# A minibinder for a DUF5678 protein, mutation by mutation

The target was a DUF5678 domain-containing protein from a candidate division TA06 bacterium, and the sequence used may be just one domain of it.

Target sequence: MAKPTTTKIPGALLDELTAASIDDPKWLAENYSALVRRYPDQFVAVFNKKVVGSHRDISELMRLVDRRLPRVSKLVSTEYLTSKKATVIL

The starting design was a helical minibinder of 91 residues: SERFQRILYEAYREAVEIAKKILGPFRVLFIRAVLRDKILELVSEYREGKVRSAEEGVRLLREFARNYIKEEAEKFLEEIRALLGGEELFS

The site on the target combined strand residues (F43 and S77 to Y80) with helical patches around A20, I58 and K74, plus the loop residues R56, D57 and V76. The binder faced it with helices 1 and 2.

Every structure and binding effect here was predicted by a model, so experiments might tell a different story. A script chose the mutations and made each variant from the best design up to that point, called the baseline. Mutations always refer to the binder, and target residues are marked as such.

## Side chains around target F43 and I58

V43P, placed in the starting design, appeared highly unfavorable to predicted binding. Binder V43 sat in helix 2 and only grazed target I58 and S59, yet with proline there was no reliable model of the complex. Proline lacks the backbone NH needed for helical hydrogen bonding, so distortion of helix 2 was a likelier cause than the loss of such light contact.

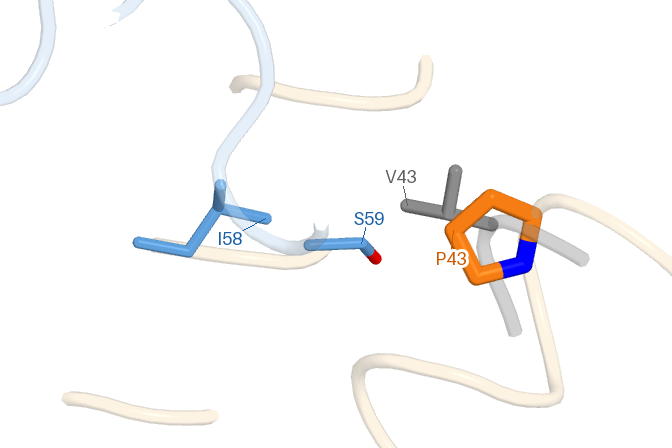
V43P beside target I58 and S59, with the old side chain in gray, the new one in orange and target residues in blue. Only one of the repeated predictions is pictured each time, with dashes for its possible hydrogen bonds; some don't hold up in repeat predictions, and the text doesn't count them.

The binder with Q5R was a far weaker predicted hit than the baseline. In helix 1, Q5 had rested against target F43, D57 and I58, hydrogen bonding to D57 and to the backbone of I58. Arginine might look like a natural partner for the aspartate, but the variant could not be placed on the target with confidence. The longer, charged side chain probably could not reproduce the geometry of the glutamine amide.

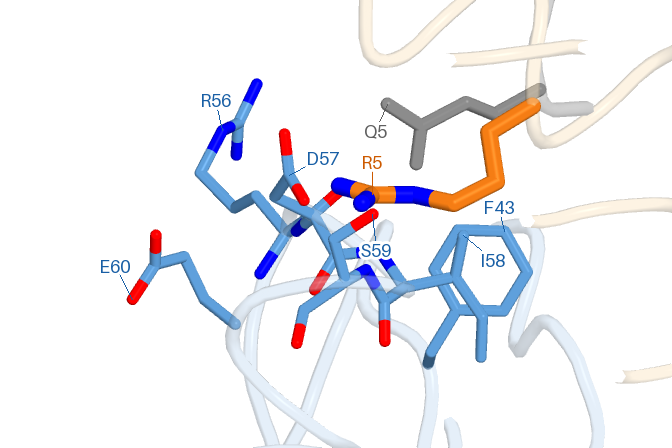
Q5R, laid onto the earlier design's pose, near target F43 and R56 to E60.

In the Y9I variant, the modelled association was much weaker than in the baseline. Binder Y9, one turn along from Q5, had lain against target F43, T78 and E79, with hydrogen bonds to both the side chain and backbone of T78. Isoleucine gave no trustworthy pose. Being short, branched and nonpolar, it presumably had neither the reach nor the hydrogen bonding that this strand called for.

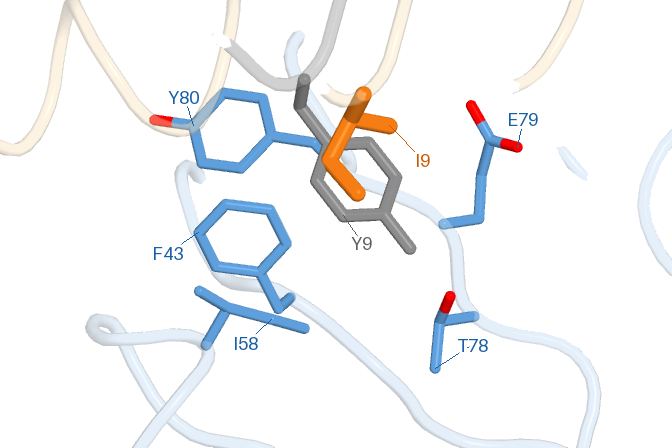
Y9I with target F43, I58, T78, E79 and Y80.

Put simply, Q5W was predicted to make the binder stick far less tightly. No dependable arrangement emerged to replace glutamine's contacts with target F43, D57 and I58. Tryptophan offered more surface, but its rigid ring was probably a poor fit where a slim amide had been reaching the target's backbone.

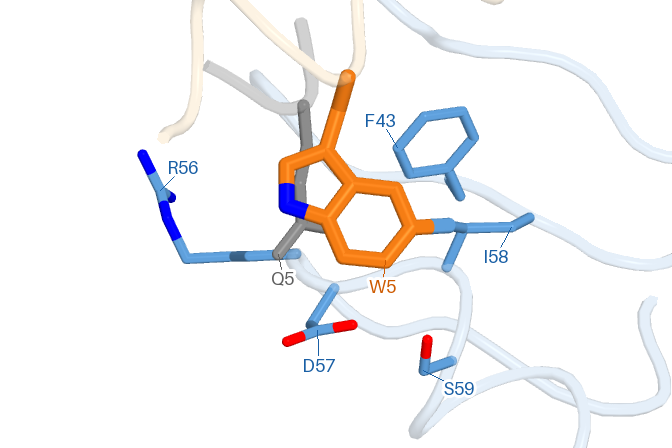
Q5W with target F43 and R56 to S59.

## Helix 2 and the helix 3 scaffold

The computed effect of L61F on affinity was beneficial, and this variant became the baseline. Binder position 61 lay in helix 3, where neither leucine nor phenylalanine kept up any contact with the target. The larger ring may have improved the binder's internal packing, but the interface contacts did not explain the gain.

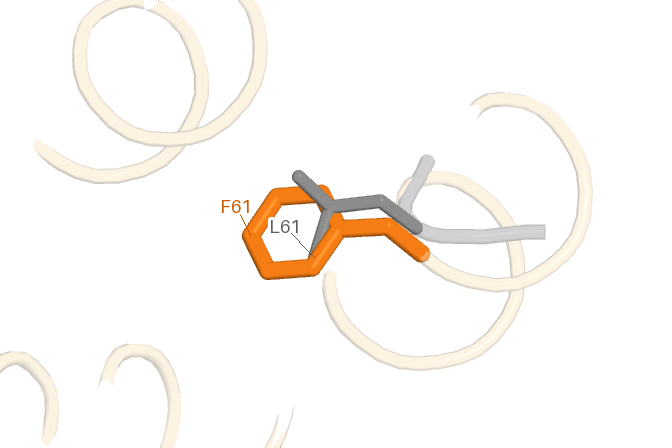
L61F, with no target residue close enough to be drawn.

R47L, introduced into that new baseline, looked unfavorable to binding in the prediction. In helix 2, R47 had formed a salt bridge with target D57, whereas leucine made no lasting contact. Binder A33 settled against target K74, but that apparently did not make up for the missing charge pair.

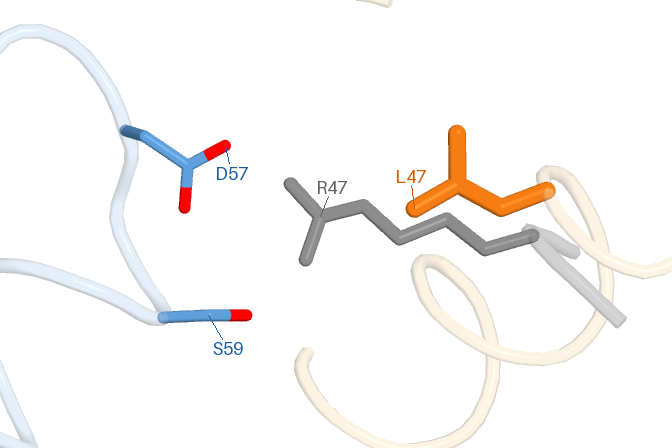
R47L near target D57 and S59.

The binder carrying L29S+L40F+V43L was predicted to be a much weaker hit. Along helix 2, L29 had nestled against target A20, S21 and L75, while L40 had covered target I58, S59 and M62, and V43 had brushed the edge of that patch. The variant had no convincing bound pose. Removing hydrophobic surface at one spot and adding bulk at another could both have hurt, and this variant could not separate the effects.

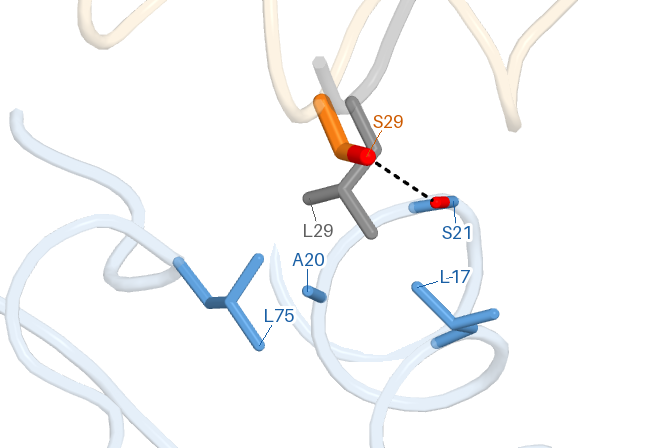
L29S with target L17, A20, S21 and L75.

With A82G, the predicted hold on the target was stronger than in the baseline, so the mutation was carried forward alongside L61F. This helix 3 position had no persistent target contact before or after. Glycine usually destabilizes a helix relative to alanine, and the contacts offered no reason for the improvement.

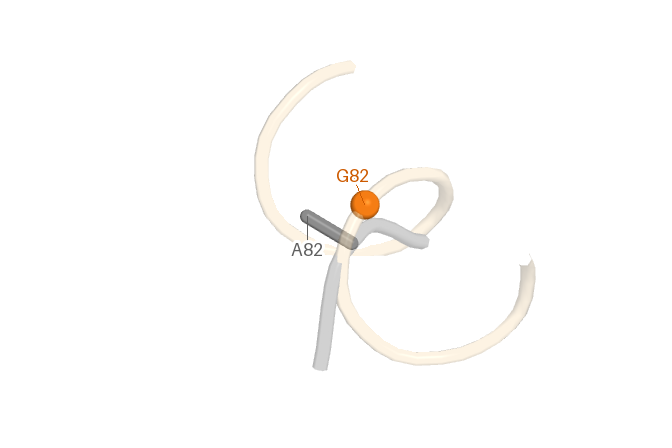
A82G, with no target residue within drawing range.

L40K made the binder stick much less tightly in the model. Lysine still touched target I58 and S59 but no longer reached M62 as leucine had. Elsewhere, binder Q5 lost its packing against target I58, Y9 its hydrogen bond to the target E79 backbone, and F26 its contact with target S21, although binder R32 and A33 gained contacts. The likely problem was a charge on a largely hydrophobic patch.

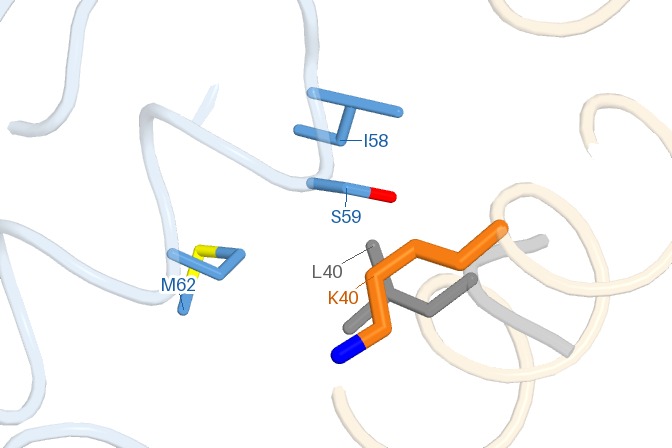
L40K against target I58, S59 and M62.

## Helix 1 at the target's loop and strands

The expected effect of Q5E+F30K+F61L on affinity was strongly detrimental. Binder E5 kept the packing and backbone hydrogen bond with target I58, but it lost target F43 and put a negative charge beside target D57, formerly a hydrogen bond partner. F30K removed a glancing contact between helix 2 and target L17, and F61L undid the earlier favorable mutation. Binder R36 also came away from target M62. Charge repulsion was a plausible contributor, though its share could not be isolated.

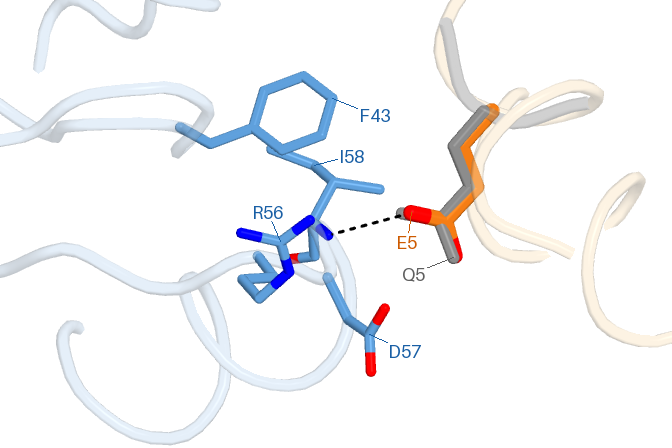
Q5E with target F43, R56, D57 and I58.

Y9H seemed inconsequential for predicted binding, and the baseline kept its tyrosine. Histidine preserved the packing against target F43, T78 and E79 and the hydrogen bonds to T78. It gave up the contact with target Y80 and the bond to the target E79 backbone that tyrosine made in this baseline. Binder R32 also traded a hydrogen bond to target S77 for one to the target L75 backbone. A smaller ring with a polar group was apparently enough at position 9.

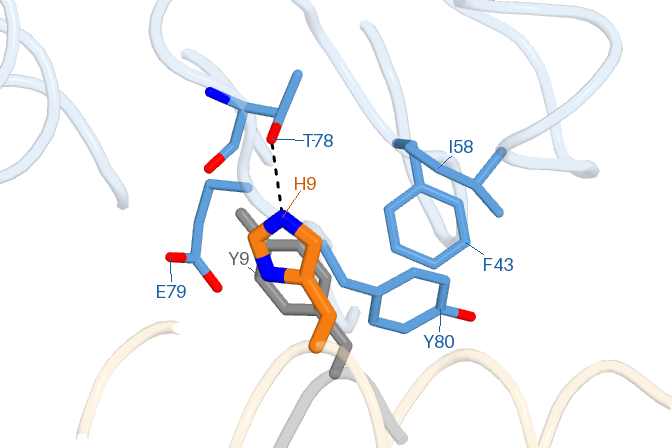
Y9H with target F43, I58, T78, E79 and Y80.

The binder with Y9D came out as a far weaker predicted hit. Where tyrosine had spanned target F43 and T78 to Y80, aspartate left the complex without a credible pose. It had no ring to pack and would have brought a negative charge near target E79. Taken with isoleucine and histidine, this suggested that the position needed a flat ring and hydrogen bonding together.

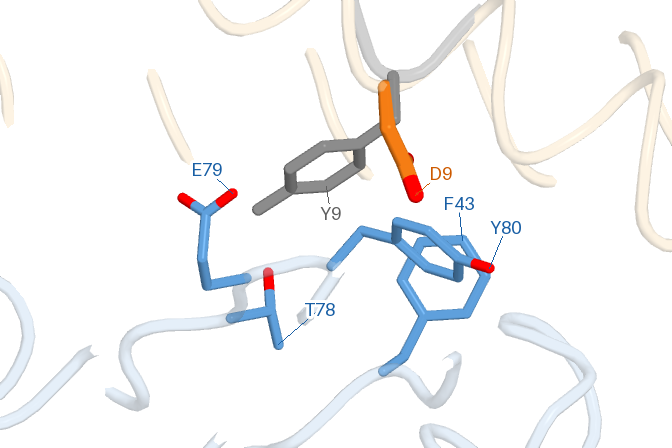
Y9D, laid onto the earlier design's pose, near target F43, T78, E79 and Y80.

## Helix 2 near target K74 and M62

In the D37L variant, computed binding was weaker than in the baseline. Binder D37 had formed a salt bridge with target K74, and leucine found no stable partner in its place. Binder R32 gained a hydrogen bond to the target L75 backbone, while Y9 lost its bond to the target E79 backbone. As with R47L, the cost probably came from removing a complementary charge.

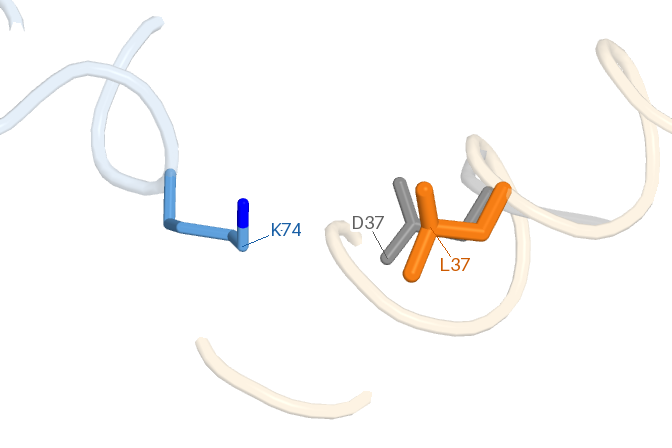
D37L beside target K74.

On its own, L40F was predicted to loosen the binder's grip greatly. The ring lay against target S59 and R63, leaving the hydrophobic target residues I58 and M62 that leucine had covered. Nearby, binder R36 lost both its packing against target M62 and its hydrogen bond to target T78. Phenylalanine seemed too bulky for the spot, and it might have been enough to account for the earlier L29S+L40F+V43L result.

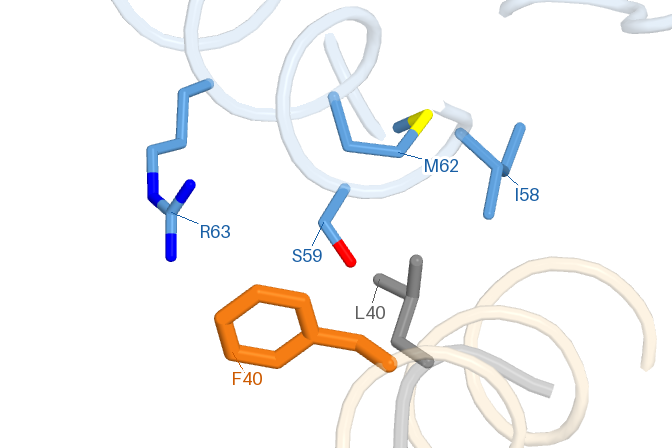
L40F with target I58, S59, M62 and R63.

## The periphery and the patch around target D57

For R6Y+E10R+P25D, the predicted effect on affinity was detrimental. In helix 1, Y6 leaned on target Y80 as arginine had, and position 10 had no regular target contact either way. In helix 2, D25 still touched target I22. Binder F26 lost target S21, while R32 gained a bond to the target L75 backbone. An aspartate against isoleucine may have been costly, but these modest changes did not single out any mutation.

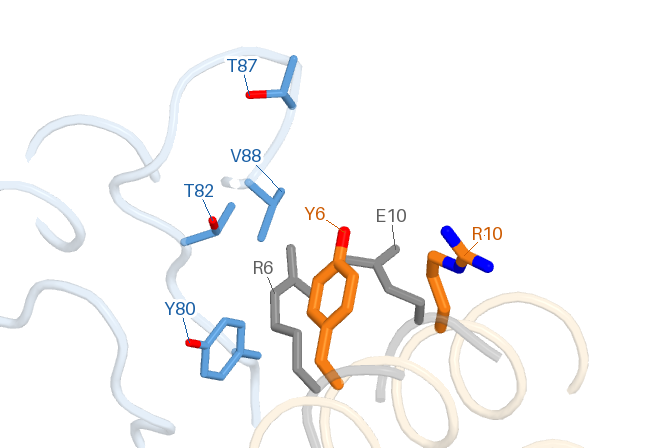
R6Y and E10R with target Y80, T82, T87 and V88.

L8A+V28T+E55D appeared favorable to modelled binding, and all three mutations joined the baseline. They lay in helices 1, 2 and 3 respectively, and none engaged the target consistently before or after. Other binder residues shifted instead: Y9 gained packing against target I58, L29 reached target L17, and R32 bonded to the target L75 backbone. Meanwhile, Y9 lost its hydrogen bonds to the backbone of target T78 and E79, and F26 lost target S21. The helices may have settled slightly differently, but no one mutation could be credited.

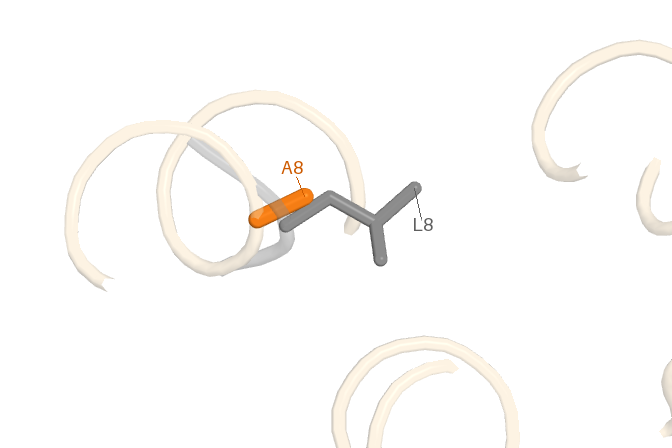
L8A, with no target residue near enough to be shown.

The binder with R47K was a comparable hit in the prediction, and the baseline retained arginine. Lysine maintained the salt bridge with target D57, and binder R32 picked up a hydrogen bond to the target V76 backbone. Set beside R47L, this suggested that the positive charge mattered more than which side chain supplied it.

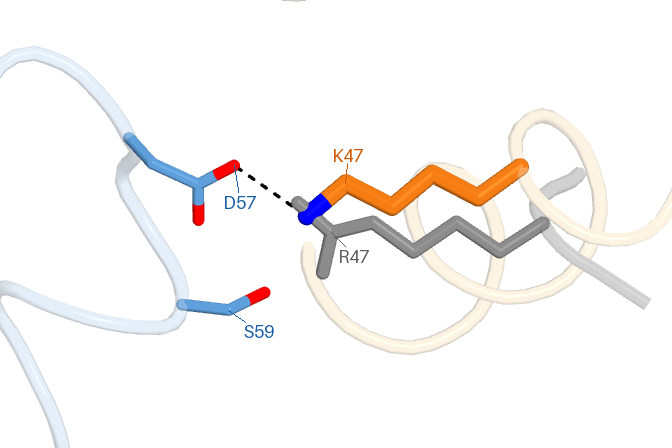
R47K near target D57 and S59.

In the Q5F+P25R+F30L variant, predicted binding was far weaker than in the baseline. Binder Q5 had been hydrogen bonded to target D57 and I58, P25 had sat against target S21 and I22, and F30 had skimmed target L17. The new pose was too uncertain to read contacts from. Losing the glutamine amide was a reasonable suspect given Q5R and Q5W, although the other mutations could have contributed.

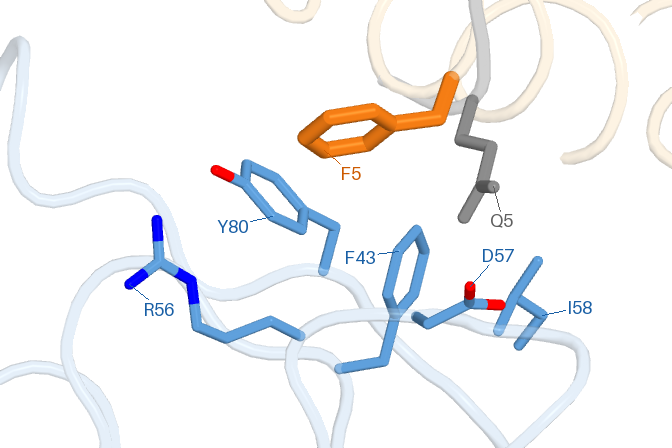
Q5F with target F43, R56, D57, I58 and Y80.

Q5H left the binder sticking much less tightly, according to the model. Histidine still touched target F43 but lost the packing and hydrogen bonds with target D57 and I58. Binder E2 also ended up near the like-charged target D41, and Y9 picked up target Y80. Although histidine can both donate and accept hydrogen bonds, its ring apparently could not place those groups where glutamine did.

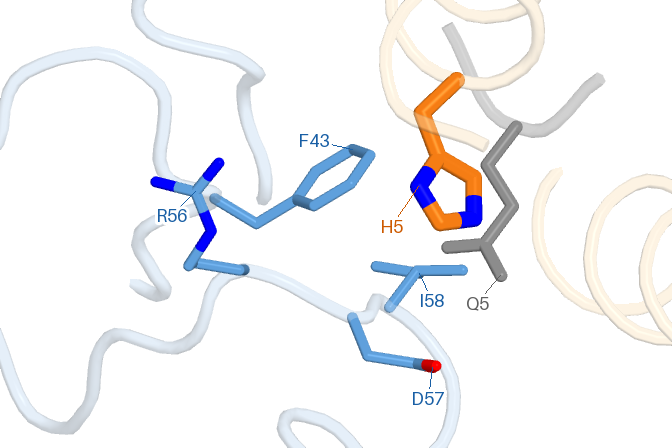
Q5H with target F43, R56, D57 and I58.

## The interface as a whole

The best design overall carried L8A+V28T+E55D+L61F+A82G. It was predicted to bind far better than the start, with a confidently modelled interface, even though none of the retained mutations made sustained contact with the target.

Final sequence: SERFQRIAYEAYREAVEIAKKILGPFRTLFIRAVLRDKILELVSEYREGKVRSADEGVRLFREFARNYIKEEAEKFLEEIRGLLGGEELFS

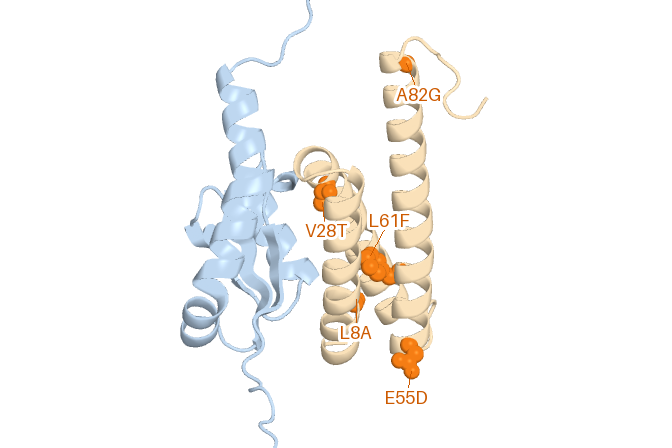
The final complex, with the target in pale blue, the binder in pale orange and the side chains that differ from the start as orange spheres.

On binder helix 1, the predictions favored glutamine at position 5, hydrogen bonded to target D57 and the I58 backbone, and every variant that replaced it fared much worse. At position 9 they favored a polar aromatic, tyrosine or histidine, able to lie on target F43 and bond to target T78.

On helix 2, they favored leucine at 40 against target I58 and M62, aspartate at 37 opposite target K74, and arginine or lysine at 47 opposite target D57. The final model also had binder L29 on the patch around target A20 and L75, R32 and R36 bonded to the target's backbone, and salt bridges from E2 to target R56 and from R13 to target E79. None of those five binder positions was mutated alone, so their importance was only inferred.

The changes to avoid, going by the predictions, were proline at binder position 43, charge or aromatic bulk at 40, a branched aliphatic or acidic residue at 9, loss of the amide at 5, and hydrophobic swaps that broke the salt bridges at 37 and 47. The favored designs kept these contact residues and varied the scaffold around them.